Q: The target is the outer membrane lipoprotein carrier protein LolA from Methylophaga sp.: MMSFANFFHSVLSTISFVRPKKLIILFMLIPALSHADEWNIKQLMTALAQVQTRHALFIERKSIALLTVPVESSGELIYTAPNHLVKRTLKPKRESMVLDEDTLNIELSTQQNLPIGGKQTSKKNYQLQLQDYPEIAVFIDSIRGTLAGDLPALQKNYQLSLIGNIDDWTLSLNPTNEKMQALVKNIDISGEHNAIHRIEINQTDGDSSLMLIEQKLTP

The starting binder is a nanobody: QVQLVESGGGPVEAGGSLRLSCAASGRTSFIRALAWFRQAPGKEREFLSVLKLKTNSTSIADSVKGRFTMSRDPAKITVYLQMNGLKPEDTAVYYCAASYTGAGSLLLSPSGYYDWGQGTQVTVSS

A model of the two together, with the target as the first chain:
């Protein structure tokens, strides 16, 4: 009579995942294949590639190697598959970065106090082509390739490794060529299913950033 | 801007018990795991226990299994370490740490944690 309740609980957990009611249940007394619970890089990239839009809040902590205090910022991230990314920094200073294909549009806002009272906002706009800024393009392409689930694009410059399971995973990007190793020490991305909640970038010069991401529910 | 504050340390006689607590405040919504480490004089930080906030599942180091238990206040981001059968070799500074990943192998090392408390001293006399 021992462990009948424990056996029944184990079987119910398996059955609730599959939901059959017939004699197929009796075959589940055979040891389950470990492949049913495997979470691998191809499955992760497939899951990421299915996301058409992401709307999230972020907090970013940048650690500059010569400084003892990290620089923090916060704002919004908007992704539209496959190549449109918006980062709107709201604090401490307003900045809008819109990436469309390989064109980066930057808008900076500056507030000034007027001598007679009140405030003036001035805006400056810049348009950059990423191919002209390889130091920036490396990091943008790494993040875009991840958000799009573009495994071939990432494997061009990175050795990938995956730790964890579908509910808590970390993908590590480790550069494989000297050009990338001159800029990137590693990039770690964490999430659950197809939701990303952490991006850590470690640069070869000792600078790093940690971005914490909270997905917004749709309105 | 996560703050972790440990409390509950102090002197205790061998065979005694202590309950440590760690209260997390600030931007806690991003925390995926909270852990206990300890550091004895001249030694590296040693993993003791971790609790994953999504599932409330816990893992505990073999060296303290059966004596130490980790738990959480269900109403807030506060975790506890119940320490029973304390020995002089348990004397150390005990640290609470926060991680932003739930991936289990990263949680066994100090490098998987980004915010740390100041620590609380536990001293076990013979």
């Amino acid at each position: 009579m021992m462990s009948f309740a424990n056996f029944f609980h184990s079987v119910l957990s398996t059955i609730s995942f599959v939901r059959p009611k017939k004699l197929i249940i009796l075959f589940m007394l055979i040891p389950a294949l470990s492949h049913a619970d495997e979470w691998n890089i191809k499955q992760l990239m497939t899951a990421l590639a299915q996301v058409q839009t992401r709307h999230a809040l972020f907090i970013e902590r940048k650690s500059i190697a010569l400084l003892t205090v990290p620089v923090e910022s916060s704002g919004e991230l908007i992704y539209t598959a496959p190549n449109h990314l918006v980062k709107r920094t709201l604090k401490p200073k307003r900045e809008s970065m819109v990436l469309d294909e390989d064109t980066l549009n930057i808008e900076l806002s500056t507030q000034q106090n007027l001598p007679i009272g009140g405030k003036q906002t001035s805006k400056k706009n810049y348009q950059l082509q990423l191919q002209d800024y390889p130091e920036i393009a490396v990091f943008i392409d790494s993040i875009r390739g991840t958000l799009a689930g573009d495994l071939p694009a990432l494997q061009k410059n990175y050795q990938l490794s995956l730790i964890g399971n579908i509910d808590d995973w970390t993908l590590s990007l480790n550069p494989t060529n000297e050009k990338m190793q001159a800029l990137v020490k590693n990039i770690d991305i964490s999430g659950e299913h197809n939701a990303i909640h952490r991006i850590e970038i470690n640069q070869t010069d000792g600078d790093s950033s940690l971005m914490l991401i909270e997905q917004k529910l749709t309105p | 801007q996560v703050q972790l504050v440990e409390s509950g340390g102090g002197p205790v006689e061998a065979g005694g018990s202590l309950r440590l607590s760690c209260a997390a405040s600030g931007r806690t919504s991003f925390i995926r795991a909270l852990a206990w480490f300890r550091q004895a004089p001249g030694k590296e930080r040693e993993f003791l226990s971790v609790l994953k906030l999504k599932t409330n599942s816990t893992s505990i180091a073999d060296s303290v299994k059966g004596r130490f238990t980790m738990s959480r206040d269900p109403a807030k981001i506060t975790v506890y370490l119940q320490m029973n059968g304390l020995k002089p070799e348990d004397t150390a500074v005990y640290y609470c740490a926060a991680s932003y990943t739930g991936a289990g192998s990263l949680l066994l090392s100090p490098s998987g944690y980004y915010d740390w408390g100041q620590g609380t001293q536990v001293t076990v006399s013979s």

A: All structures and binding effects here are predicted, not measured.

Q: With residues numbered sequentially along each chain, do the binder replacements F30Y and T101D make the association less stable?

A: Yes, it is predicted to become less stable. In the starting design, our reference, CDR1's Phe30 rests against target Ile59, Leu212, Ile213 and Glu214, while CDR3's Thr101 hydrogen-bonds to target Thr170 and Ser190. The variant has no reliable pose. A hydroxyl on a largely hydrophobic patch could be responsible, as could the new charge.

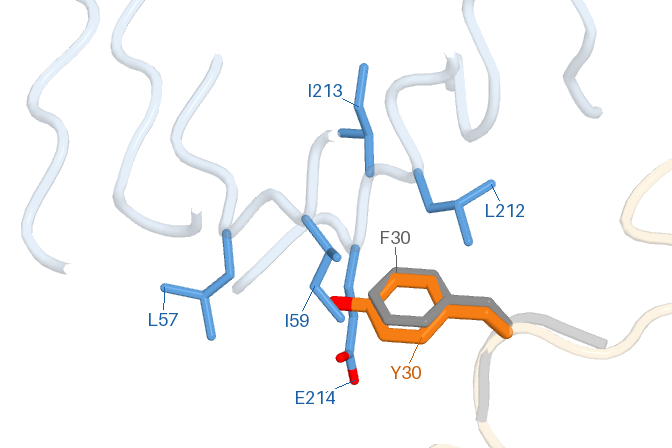
F30Y is shown with the old side chain gray, the new one orange, and target Leu57, Ile59, Leu212, Ile213 and Glu214 blue. Here and below, any dashes link polar atoms that lie close in one sampled model; a bond that most other predictions lack is treated as absent in the text.

Q: How does F30Y with T101V look for binding?

A: Very poor; predicted binding deteriorates sharply, with no dependable pose. Valine matches threonine's shape but lacks its hydrogen-bonding hydroxyl. Since Tyr30 is present again, the blame cannot be divided.

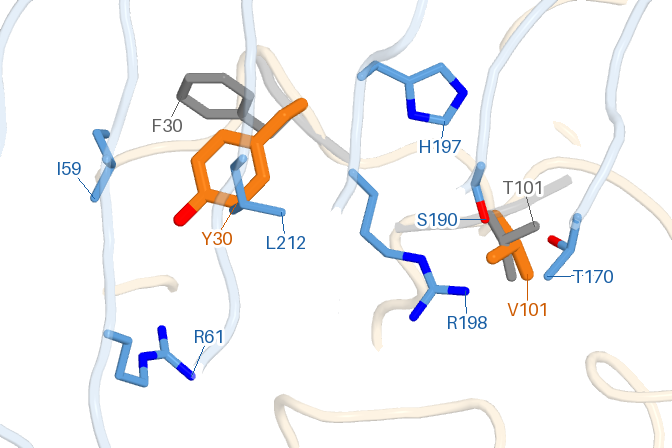
F30Y and T101V are overlaid on the reference pose near target Ile59, Thr170, Ser190 and Leu212.

Q: What's the effect of G112Q with D115E?

A: Positive, as modelled, and this becomes the reference. In CDR3, Gln112 grazes target Arg198, where glycine had no steady contact, and the longer Glu115 keeps the salt bridge to target Arg61. Binder Tyr114 loses its hydrogen bond to Arg198. Extra reach may suit the salt bridge, but the contacts don't clearly explain the gain.

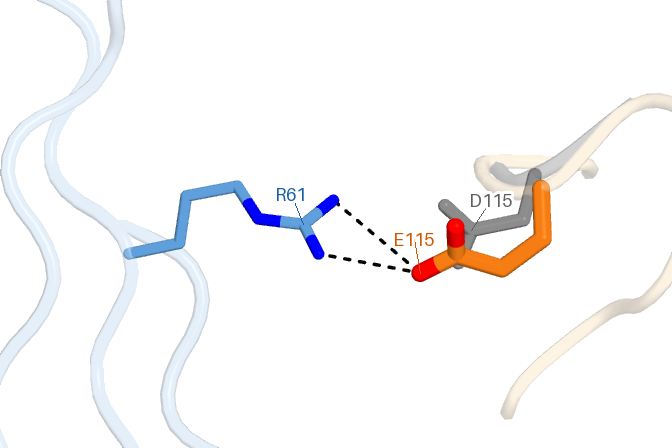
D115E is shown beside target Arg61.

Q: Do T101A and L106D impair binding?

A: No; predicted binding is about the same, and the reference stays. Ala101 gives up the hydrogen bond to target Thr170, and Asp106 loses leucine's packing against target Ile163 and Thr170. Other contacts shift: binder Arg27 and Lys54 each lose a salt bridge, while Ser29 and the Tyr100 backbone gain hydrogen bonds to target Glu214 and Arg198, respectively. Gains may offset losses.

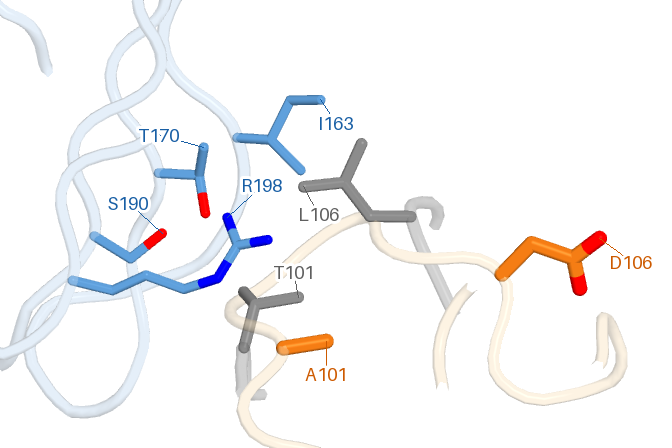
T101A and L106D appear with target Ile163, Thr170, Ser190 and Arg198.

Q: Does Y114P make the association less stable?

A: No, the computed association becomes more stable, and Pro114 joins the reference. Tyrosine lay against target Glu200 and Leu210 and hydrogen-bonded to Glu200; proline keeps only the Leu210 contact. Lost contacts don't explain a gain, though proline's rigidity might favor a useful CDR3 shape.

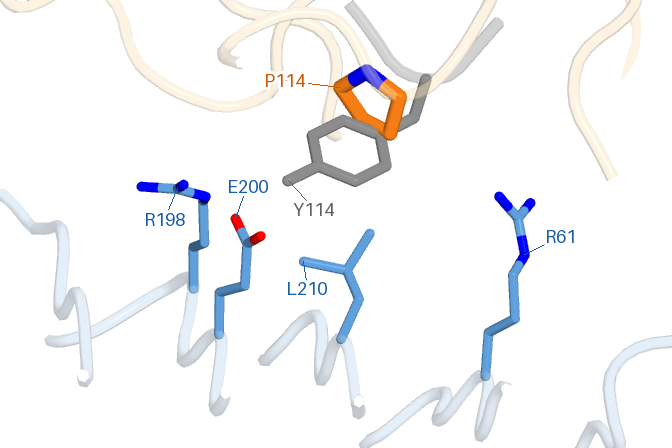
Y114P appears among target Arg61, Arg198, Glu200 and Leu210.

Q: How does P114H with E115D look?

A: Unremarkable, with predicted binding essentially unchanged, so neither is kept. His114 still touches target Leu210, adding a hydrogen bond to Glu200 and a backbone one to Arg61. Asp115 retains the salt bridge, and binder Gln112 bonds to target Arg198. More hydrogen bonds need not mean a better design.

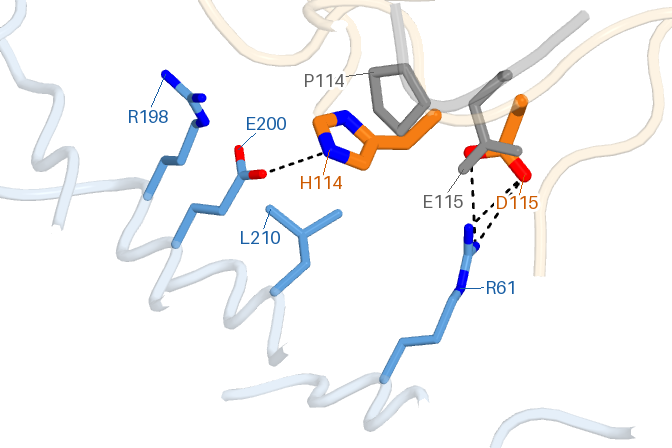
P114H and E115D are drawn with target Arg61, Arg198, Glu200 and Leu210.

Q: What does G102Y do to binding?

A: Negative, and strongly so in the prediction. The backbone of CDR3's Gly102 hydrogen-bonds to Asp168 in a target loop, whereas the variant cannot be placed with confidence. This close approach probably needs glycine's small size or backbone freedom.

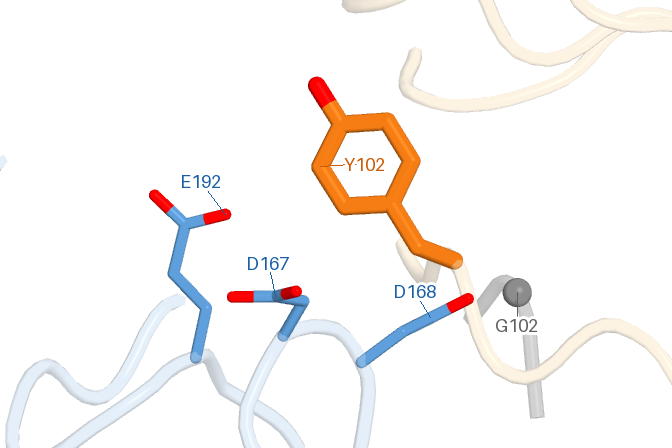
G102Y is shown near target Asp167, Asp168 and Glu192.

Q: Do R27H and G102N impair binding?

A: Yes, modelled binding is severely impaired, and the pose is uncertain. The pair alters CDR1's Arg27, which lies against target Ile59, and again puts a side chain at 102. That fits a need for glycine, though His27 may contribute.

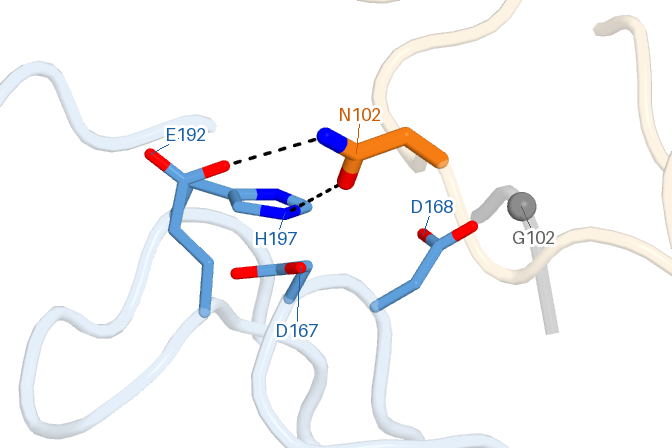
G102N is shown with target Asp167, Asp168, Glu192 and His197.

Q: Do R27G and K54L make the association less stable?

A: Yes, far less stable by prediction, with no trustworthy pose. In the reference, CDR2's Lys54 forms a salt bridge with target Glu192 and hydrogen-bonds to the backbone of target Asp167. Leucine's side chain can do neither, and Gly27 has none to lay against Ile59. Either loss could matter.

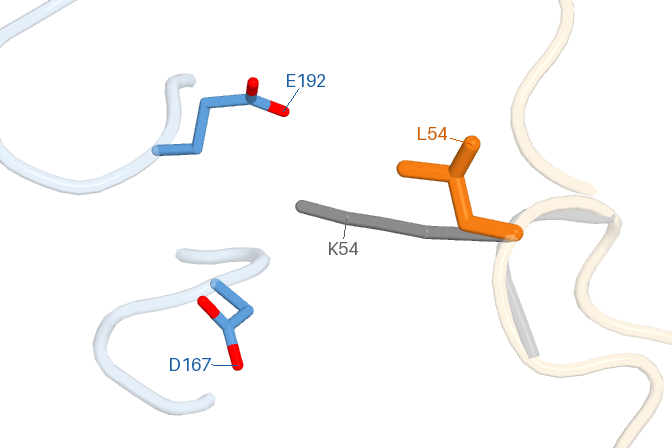
K54L is overlaid on the reference pose beside target Asp167 and Glu192.

Q: How does E115S look for binding?

A: Very poor; computed binding deteriorates greatly. Glu115 pairs with target Arg61, whereas short, neutral serine finds no lasting contact. As a lone replacement, it is good evidence that this salt bridge matters.

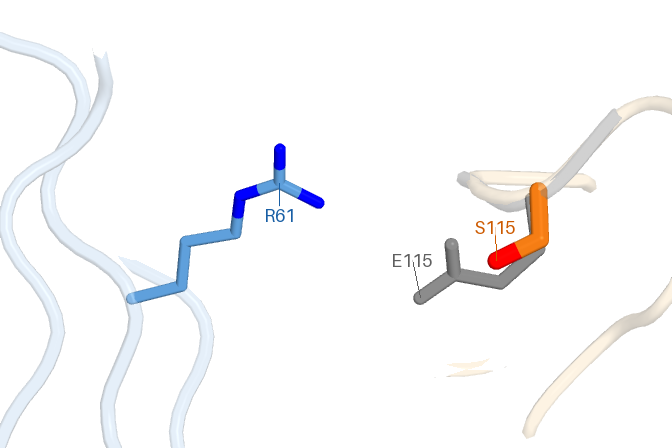
E115S is drawn beside target Arg61.

Q: What's the effect of S105I with Q112R?

A: Negative, according to the prediction. In CDR3, Ile105 packs against target Ile163, which serine only brushed. Gln112 lightly touched target Asp188 and Arg198; Arg112 forms a salt bridge with the former but brings positive charge near the latter. Repulsion may outweigh the new contacts, although neither replacement is tested alone.

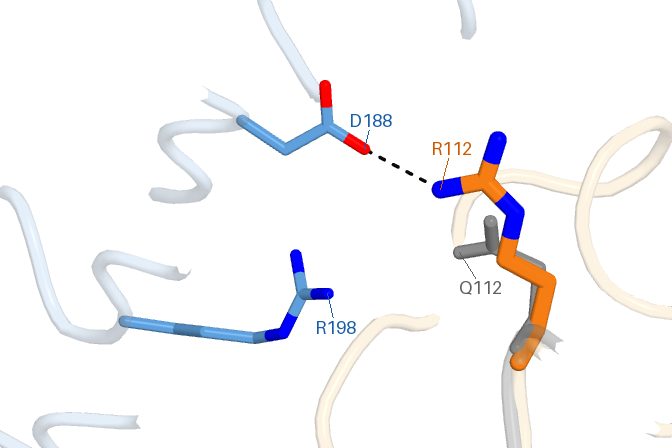
Q112R appears with target Asp188 and Arg198.

Q: Does F30M impair binding?

A: Yes, binding is expected to be badly impaired, and no clear pose emerges. Methionine is hydrophobic but flexible, so the target patch around Ile59, Leu212 and Ile213 seems to want phenylalanine's flat, rigid ring.

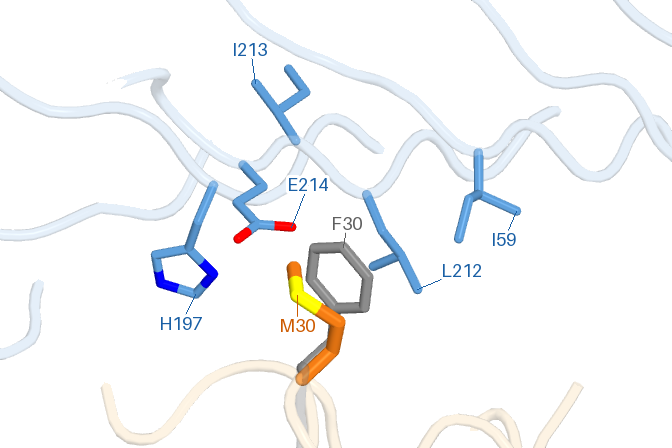
F30M is overlaid on the reference pose among target Ile59, His197, Leu212, Ile213 and Glu214.

Q: Do R32S and P114N make the association less stable?

A: Yes, the modelled association is much less stable, with its geometry unresolved. CDR1's Arg32 leans on target His197, which serine may be too short to reach. Asn114 also puts a polar group where proline met target Leu210.

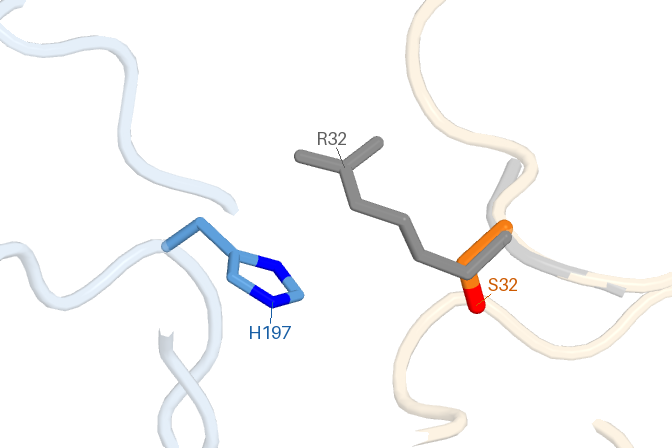
R32S is overlaid on the reference pose next to target His197.

Q: How does R32S look when paired with E115Q?

A: Very poor; predicted binding falls steeply, without a credible pose. Ser32 may again lose the His197 contact, but Gln115 also removes the charge that pairs with target Arg61. Given E115S, that alone might suffice.

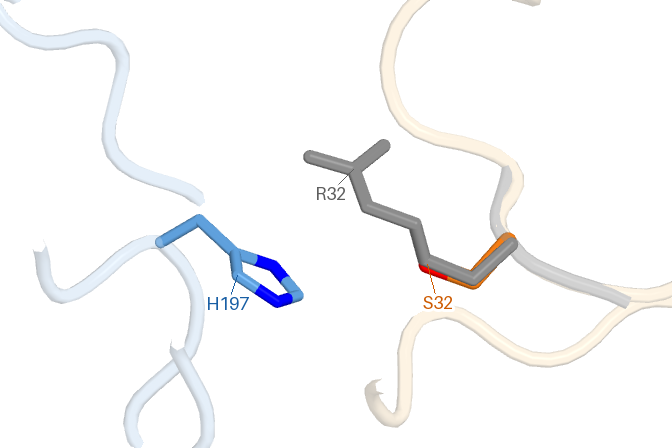
R32S from this variant is laid onto the reference pose by target His197.

Q: What's the effect of P110L with P114H?

A: Positive, by prediction, making this the reference. CDR3 position 110 has no steady target contact before or after. His114 keeps the contact with target Leu210 and adds a hydrogen bond to Glu200. Binder Gln112 gains hydrogen bonds to target Asp188 and Arg198, and the binder's Tyr100 backbone gains one to target His197. Removing both prolines may let the loop settle differently; histidine brought no gain alongside E115D, so it cannot take sole credit.

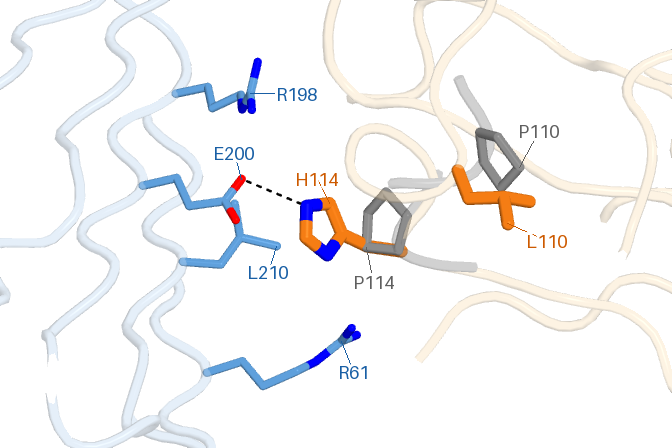
P114H and P110L are shown with target Arg61, Arg198, Glu200 and Leu210.

Q: Do R32Y and L106I impair binding?

A: Yes, computed binding is heavily impaired, and the binder's placement is unclear. Tyrosine may fit against target His197 less well than arginine, or isoleucine's branching may disturb packing against target Ile163 and Thr170. The earlier tolerance of L106D with T101A points tentatively toward position 32.

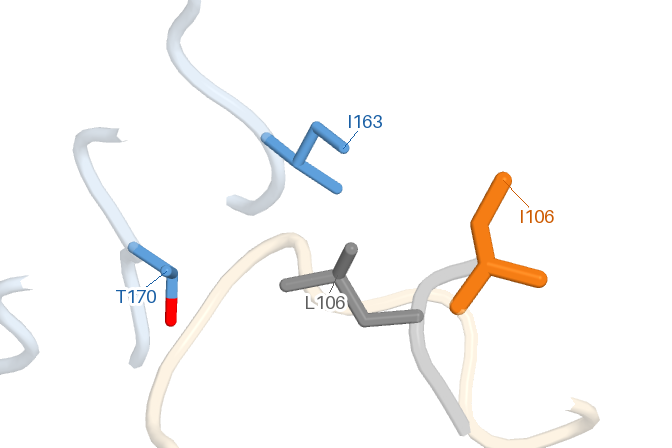
L106I is overlaid on the reference pose near target Ile163 and Thr170.

Q: Which design is best overall?

A: The one carrying P110L, G112Q, Y114H and D115E, which has a confidently modelled interface and is predicted to bind far better than the start: QVQLVESGGGPVEAGGSLRLSCAASGRTSFIRALAWFRQAPGKEREFLSVLKLKTNSTSIADSVKGRFTMSRDPAKITVYLQMNGLKPEDTAVYYCAASYTGAGSLLLSLSQYHEWGQGTQVTVSS

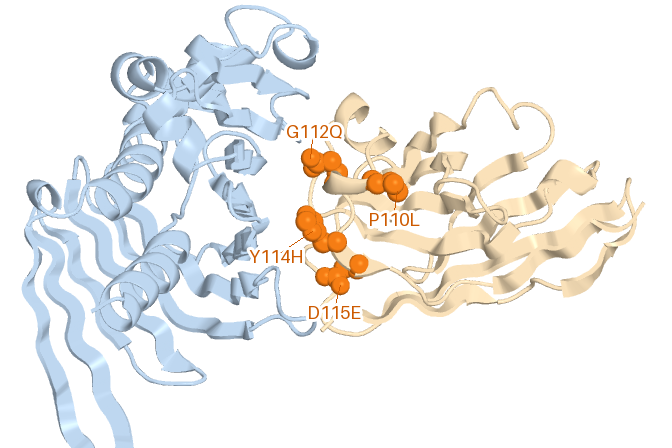
The whole complex shows the target pale blue and the binder pale orange, with side chains that differ from the start as orange spheres.

Q: What does this target want from a binder?

A: The predictions most clearly favor phenylalanine at 30 on the hydrophobic strand surface around target Leu212, glycine at 102 against the target's Asp168 loop, and an acidic residue at 115 facing target Arg61. They also favor neutral, polar Gln112 between target Asp188 and Arg198, and His114 reaching target Glu200 and Leu210, at least alongside Leu110 and Glu115.

Keeping the binder's long, basic Arg27, Arg32 and Lys54 looks prudent, though that evidence comes from paired replacements. Binder Tyr100 and Ala103 supply untested packing, while Thr101 and Leu106 tolerate one joint change. The predictions disfavor methionine and possibly tyrosine at 30, bulk at 102, a neutral residue at 115, and perhaps positive charge beside target Arg198.